Engineer: How does a small helical binder cover exposed hydrophobic side chains while accommodating the charges around them? That is the problem at this site on a DUF488 family protein from Eubacteriales.

The target sequence, possibly a single domain, is: MVYSQEAGQKALGKKLCTIGFSRKSLRRFIELLKEAGVQRVVDVRLHNTSQLAGFAKKEDLEYILSLVEIDYIHLPGLAPPEELLRAYQGKKVSWNEYQREFLKILEERRAEECWGREINPKEINCLLCTEDRPEHCHRRLVAEYLVRYDPAIVVEHLF

The starting 66-residue minibinder is: GLSPGEREEAERALREAFRETGSLASPRFRRMARRLARRLGGNRRELLYAMMLAVDEWEEEERRRQ

Computed backbone of the complex, before any changes:
């Protein structure tokens, strides 16, 4: 009985979703969040206010999410620093170099402590970035970093 | 709820407010959204649907202009 309850918790785990804005209508974006049971969107973008179109601007997104009772928080401590982001976008560093540097930065920042202070792990949280796919996106690196510190986290990338 | 004609008119107003500002968070858009929400008896799902239509139609129009 007790082992079954513990196994059930480990099997279900602490669900952490990720999602990106690109190539999604607002309808599809909201559907994915609701189908996954997301209760809080955690915005890990460095830039999220100006020169964005559609529903991607922080103020627009926060308002929309409030209408479906999904909380919103921006954690810039989980975003890449300006110089590293520019180096990757300008092809001065490869993805592998970017990954190594960003993971070092997360450690130096003690990002797991920021996460622990700001985020209720009993709720279903979803990391938000721009890219459609997670493979070459820092949101995946953040998720993997958090799993190192809490192996009960089960990551689900939403498409 | 709203009649089909009233809903279409309210949705048109939301589209126009979005088109003017490019923002769902603009004061004008929020005023129109609040007015619609009141008429919908606070039904947030119907309000969100109307907002989704406004964004989708704007994006379609932008694609045609490009």
């Amino acid at each position: 009985m007790v082992y079954s309850q513990e196994a059930g918790q480990k099997a279900l785990g602490k669900k952490l979703c990720t999602i990106g804005f690109s190539r999604k209508s607002l309808r599809r974006f909201i559907e994915l969040l609701k189908e996954a049971g997301v209760q809080r969107v955690v915005d890990v973008r460095l830039h999220n206010t100006s020169q964005l179109a559609g529903f991607a601007k922080k103020e627009d997104l926060e308002y929309i999410l409030s209408l479906v009772e999904i909380d919103y928080i921006h954690l810039p401590g989980l975003a890449p620093p300006e110089e590293l982001l520019r180096a990757y976008q300008g092809k001065k560093v490869s993805w592998n170099e970017y990954q190594r540097e960003f993971l070092k930065i997360l450690e130096e920042r003690r990002a797991e402590e920021c996460w622990g202070r700001e985020i209720n792990p009993k709720e279903i949280n979803c990391l938000l970035c721009t890219e459609d796919r997670p493979e070459h996106c820092h949101r995946r690196l953040v998720a993997e970093y958090l799993v190192r510190y809490d192996p009960a986290i089960v990551v689900e990338h939403l498409f | 709820g709203l009649s089909p004609g009233e809903r279409e008119e309210a949705e048109r107003a939301l589209r126009e407010a979005f088109r003017e500002t490019g923002s769902l968070a603009s004061p004008r858009f929020r005023r129109m959204a609040r007015r619609l929400a009141r008429r919908l008896g606070g039904n947030r799902r119907e309000l969100l649907y109307a907002m989704m239509l406004a964004v989708d139609e704007w994006e379609e129009e932008e694609r045609r202009r490009q």

Analyst: The site is largely helical, with target L26, I30, Y63, I64, L67 and V68 lying among charged residues such as R27, K34 and D60. All structures and binding effects here are model predictions, and experiments might show something different.

Engineer: Each candidate mutates the binder and is compared with the baseline, the best design so far. L53 in helix 3 only grazes target R27. Would you keep L53Q or drop it?

Analyst: Either way; predicted binding hardly shifts, so the baseline stays. The candidate has no reliable docked position, leaving the glutamine's contacts unknown.

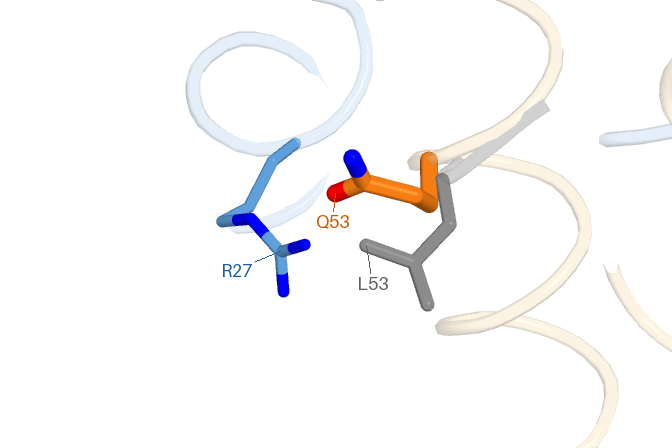
L53Q beside target R27, with the old side chain gray, the new one orange and target residues blue. These views use one predicted model apiece and draw its polar contacts as dashes; the text goes by what most predictions agree on, which may be fewer bonds.

Engineer: Loop residue G22 brushes target K57 and D60. Would G22F bind any differently from the baseline?

Analyst: Yes, more weakly in the prediction, and its placement is uncertain. A large, purely hydrophobic ring may be a poor neighbour for those charges.

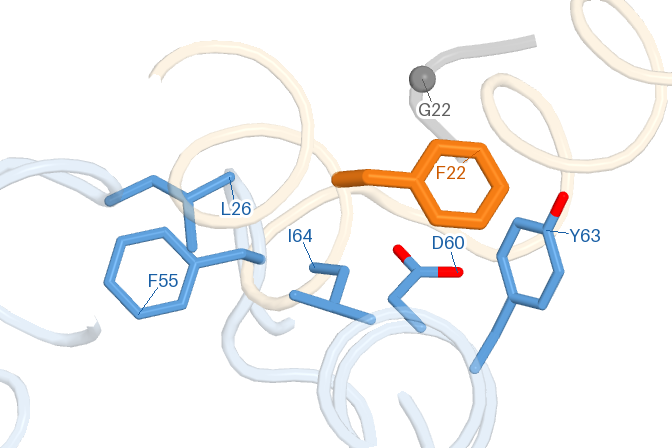
G22F laid onto the earlier design's pose, with target L26, F55, D60, Y63 and I64.

Engineer: In helix 3, R45 has no steady target contact, while M52 rests against target L26, R27 and I30. Can I order R45E with M52R without worrying about losing binding?

Analyst: No, predicted binding drops, and no dependable pose emerges. Arginine at 52 would bring positive charge against hydrophobic residues and target R27, a plausible cost, but this pair cannot separate the mutations.

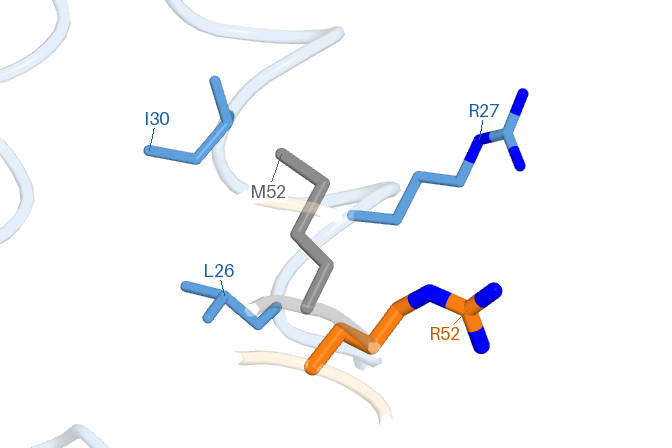
M52R with target L26, R27 and I30.

Engineer: S23 in the loop hydrogen-bonds to target D60. Keep S23H or drop it?

Analyst: Drop it; modelled binding suffers. The arrangement is too uncertain to read, though histidine may be unable to reproduce the short hydroxyl's approach to the carboxylate.

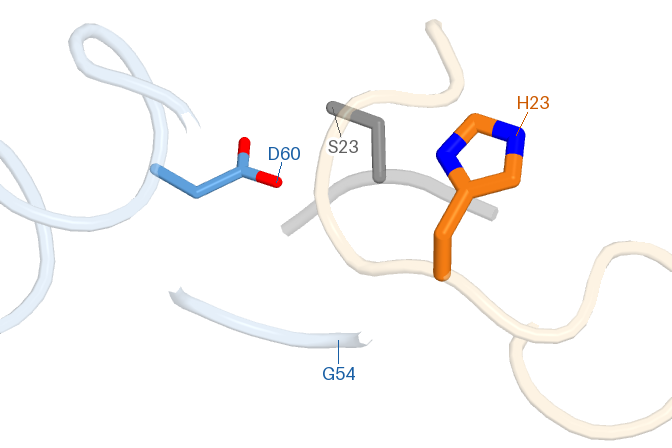
S23H with target G54 and D60.

Engineer: A33 in helix 2 lightly touches target Y63. Does A33V change binding?

Analyst: Yes, it is predicted to weaken, with no settled pose. Valine branches close to the backbone and suits helices less than alanine, so strain or crowding is possible.

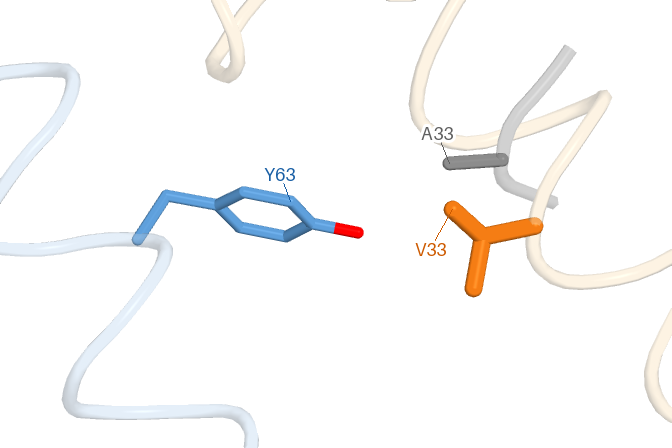
A33V beside target Y63.

Engineer: L48 in helix 3 lies against target V68. Can I order L48A without losing binding?

Analyst: Yes, predicted binding improves, and this becomes the baseline. A48 sits against target L67, although binder L24 loses target I64 and binder R44 loses its salt bridge to target E69. The smaller side chain may let the helix seat more comfortably.

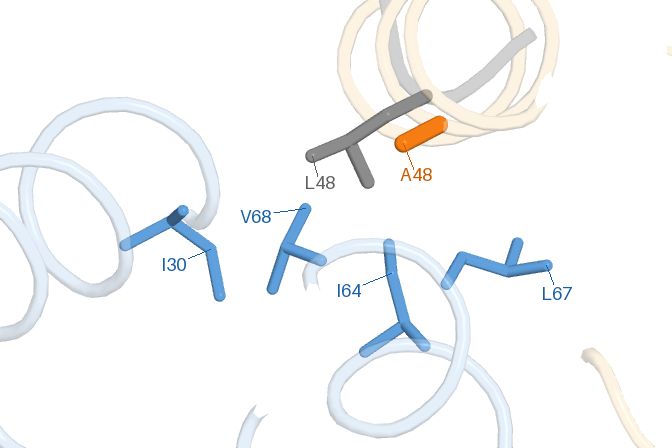
L48A with target I30, I64, L67 and V68.

Engineer: One turn along, M52 still covers target L26, R27 and I30. Would you keep M52A?

Analyst: Keep it; computed binding improves, so it joins the baseline. A52 retains target L26 and R27, binder Y49 now meets target R27 and I30, and binder L24 regains target I64. Removing bulk seems to make room for neighbours, which would also fit the trouble with arginine here.

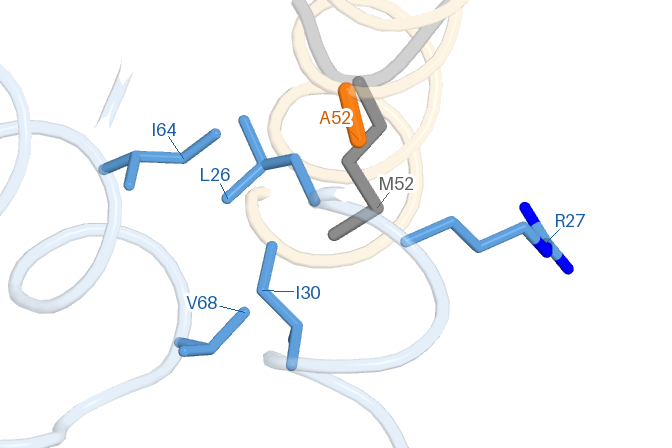
M52A with target L26, R27, I30, I64 and V68.

Engineer: F18 in helix 1 has no steady contact, and R45 now sits near the like charge of target K34. Would F18Y with R45E bind differently?

Analyst: Yes, more strongly in the model, and both carry forward. Y18 makes no lasting contact, while E45 lies against target K34. Binder G22 gains a backbone hydrogen bond to target K57 and binder A25 meets target E59, though binder V55 loses target F55. Relief of charge repulsion is a likely reason, but neither mutation is tested alone.

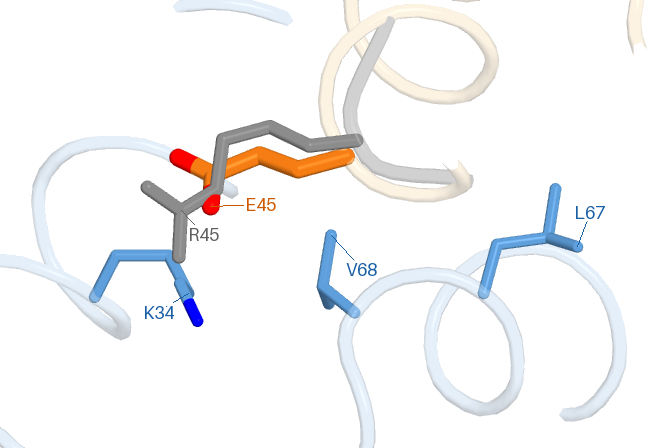
R45E with target K34, L67 and V68.

Engineer: E45 touches target K34, and A48 touches target L67. Is E45D with A48G safe to order?

Analyst: No, predicted binding falls sharply. D45 forms a salt bridge with target K34, but G48 only skims target I30, I64 and V68, and binder Y49 loses target R27. New contacts from binder F29 to target Y63 and binder R44 to target E69 do not compensate. Glycine may loosen the helix and remove useful packing, although aspartate, also a poor helix former, could share the blame.

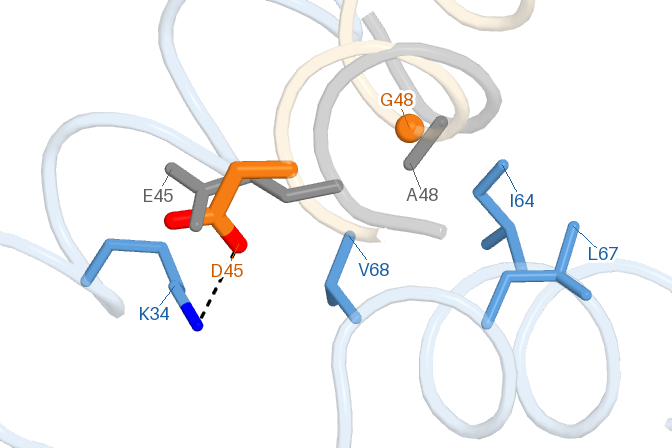
A48G and E45D with target K34, I64, L67 and V68.

Engineer: The G22 backbone hydrogen-bonds to target K57, and S23 to target D60. Keep or drop G22S with S23Q?

Analyst: Either way; modelled binding is about level, and the baseline stands. S22 preserves the backbone bond, while Q23 only brushes target Q51, K57 and D60. The S23 bond may be dispensable here, or the mutations may offset each other.

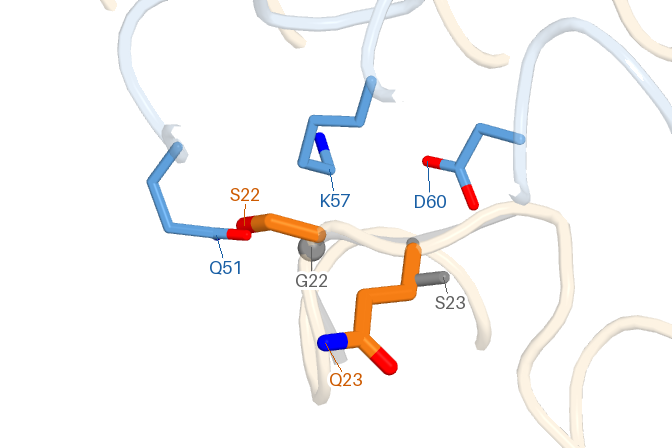
G22S and S23Q with target Q51, K57 and D60.

Engineer: D56 in helix 3 nestles against target S25 and L26 and hydrogen-bonds to the backbone of target L26 and R27. Would D56A make a difference?

Analyst: Yes, binding is predicted to be far weaker, with no trustworthy pose. The aspartate appears to cap the start of a target helix, where backbone NH groups need partners. A methyl group cannot do that.

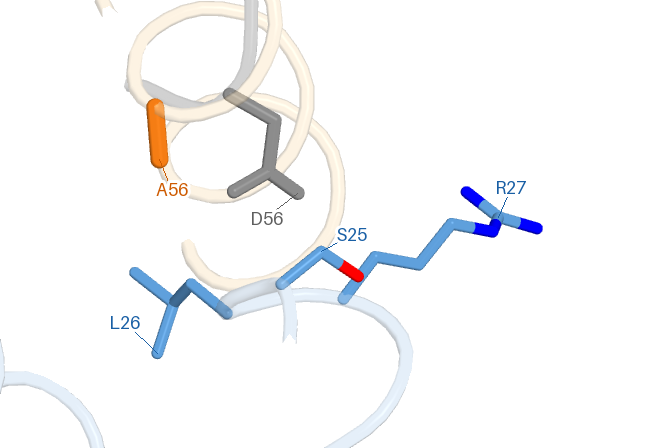
D56A laid onto the earlier design's pose, with target S25, L26 and R27.

Engineer: Can I order D56N, a similarly sized amide at those same contacts, without losing binding?

Analyst: No, computed binding drops. N56 just grazes target S25, and the backbone bonds are gone. Shape alone seems insufficient: a charged carboxylate accepts hydrogen bonds through both oxygens and suits the positive end of a helix.

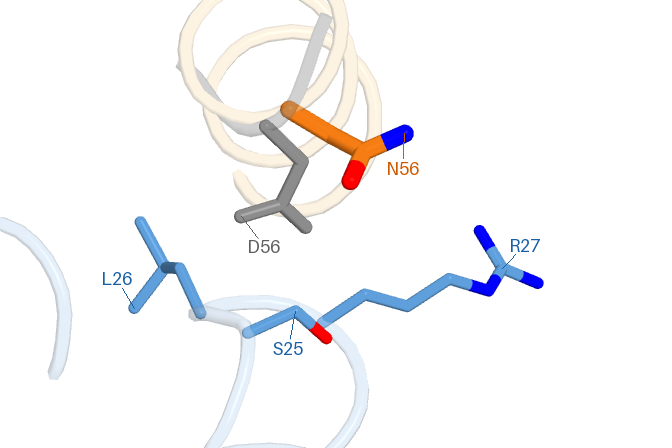
D56N with target S25, L26 and R27.

Engineer: A33 brushes target Y63, and E45 lies against target K34. Would you keep A33I with E45I?

Analyst: Drop it; predicted binding suffers badly. I33 does press against target Y63, but I45 leaves target K34 and scarcely reaches target L67. Losing the charge partner may hurt, as may branching at 33, given the valine result. Their shares are unresolved.

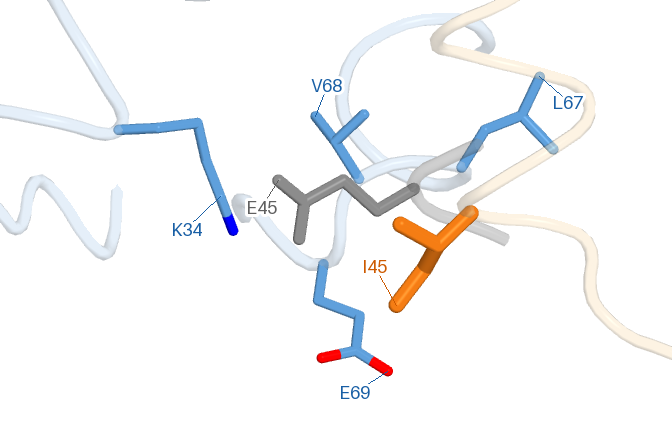
E45I with target K34, L67, V68 and E69.

Engineer: G22 holds target K57 through its backbone. Would G22H bind any differently?

Analyst: Yes, more strongly by prediction, making it the baseline. H22 keeps that bond, and binder V55 regains target F55. Histidine's polarity may suit this spot better than phenylalanine, though that was tried on an earlier baseline. The contacts do not clearly explain the gain.

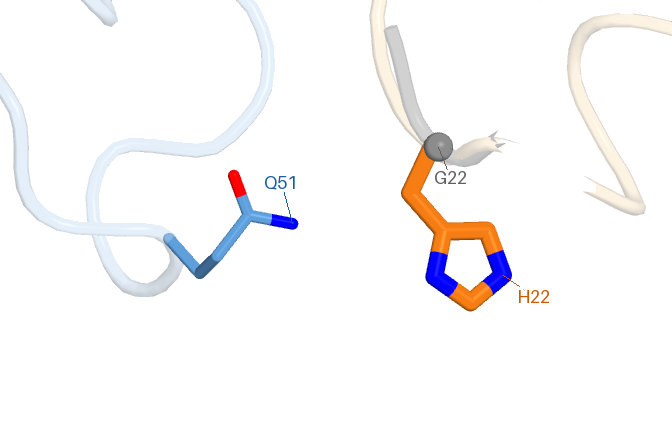
G22H beside target Q51.

Engineer: Binder E59 in helix 3 makes glancing contact with target F55. Can I order E59F without worry?

Analyst: Yes, predicted binding holds steady, but without a gain the baseline keeps E59. F59 only skims target G54 and F55, so the ring probably buries too little surface to matter.

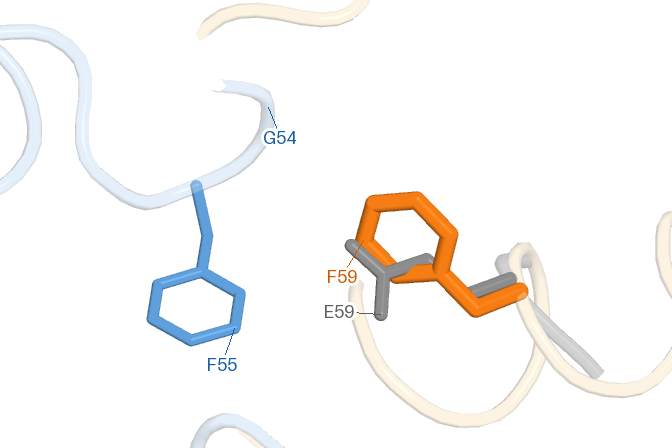
E59F with target G54 and F55.

Engineer: H22 has the backbone bond to target K57, and binder E57 in helix 3 has no steady contact. Keep H22L with E57R, or drop it?

Analyst: Drop it; modelled binding is much weaker, and the pose is unresolved. Leucine would fit phenylalanine's pattern of nonpolar side chains faring poorly at 22, but the charge reversal could also be responsible.

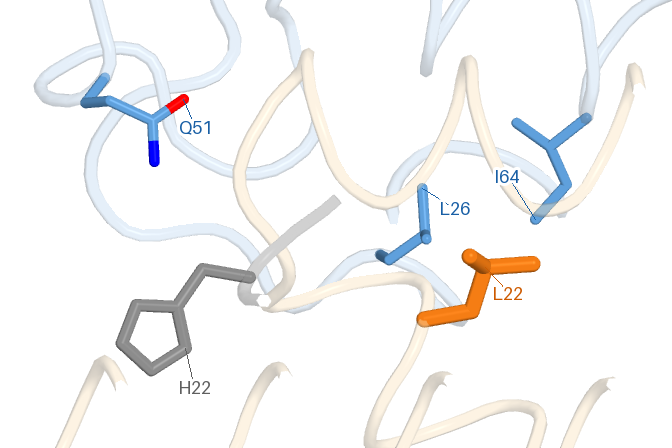
H22L laid onto the earlier design's pose, with target L26, Q51 and I64.

Engineer: A48 sits against target L67. With its surroundings now changed, would A48L alter binding?

Analyst: Yes, it is predicted to be far weaker. L48 reaches target I64 and V68, and binder R44 regains its salt bridge to target E69. However, R44 loses its hydrogen bond to the backbone of target S66, and binder Y49 loses target I30. Leucine probably props the helix out of its better position.

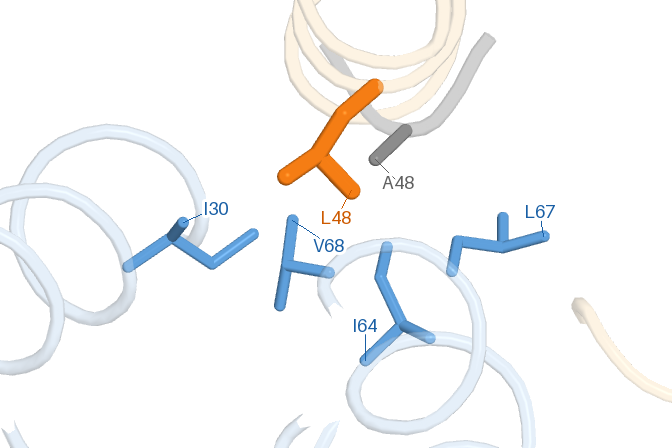
A48L with target I30, I64, L67 and V68.

Engineer: Which design comes out best overall?

Analyst: The one carrying F18Y, G22H, R45E, L48A and M52A. Its predicted binding is far better than the start's, and its modelled interface is confident.

Its sequence is: GLSPGEREEAERALREAYRETHSLASPRFRRMARRLARRLGGNREELAYAMALAVDEWEEEERRRQ

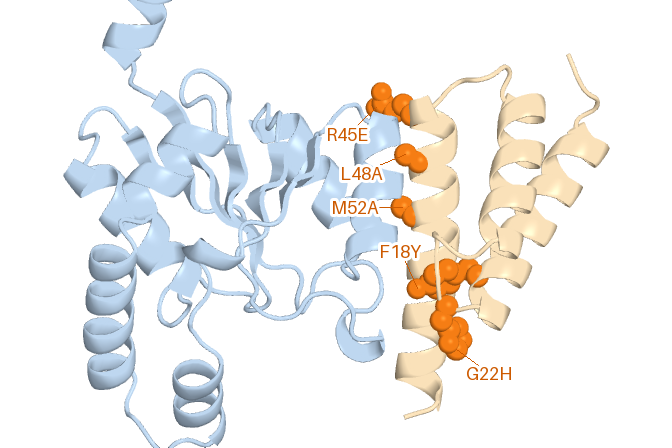
The final complex, with the target pale blue, the binder pale orange and side chains that differ from the start as orange spheres.

Engineer: So what does this target want from a binder?

Analyst: The predictions favor a close-fitting helix 3 with alanine at 48 and 52. Around them, binder L47, Y49, M51 and V55 cover target L26, I30, F55, Y63, I64 and L67. They favor aspartate at 56 for the backbone of target L26 and R27 and, less conclusively, glutamate at 45, which forms a salt bridge with target K34 in the final model. In the loop, histidine does best at 22, bonding through its backbone to target K57, while S23 and the backbones of L24 and A25 engage target D60.

They disfavor leucine at 48, long side chains at 52, alanine or asparagine at 56, histidine at 23, nonpolar bulk at 22 and branching at 33. Glycine at 48 is suspect, though seen only in a pair. Here an added salt bridge or a larger hydrophobic side chain does not guarantee better predicted binding, and the fit of the whole helix appears to matter more.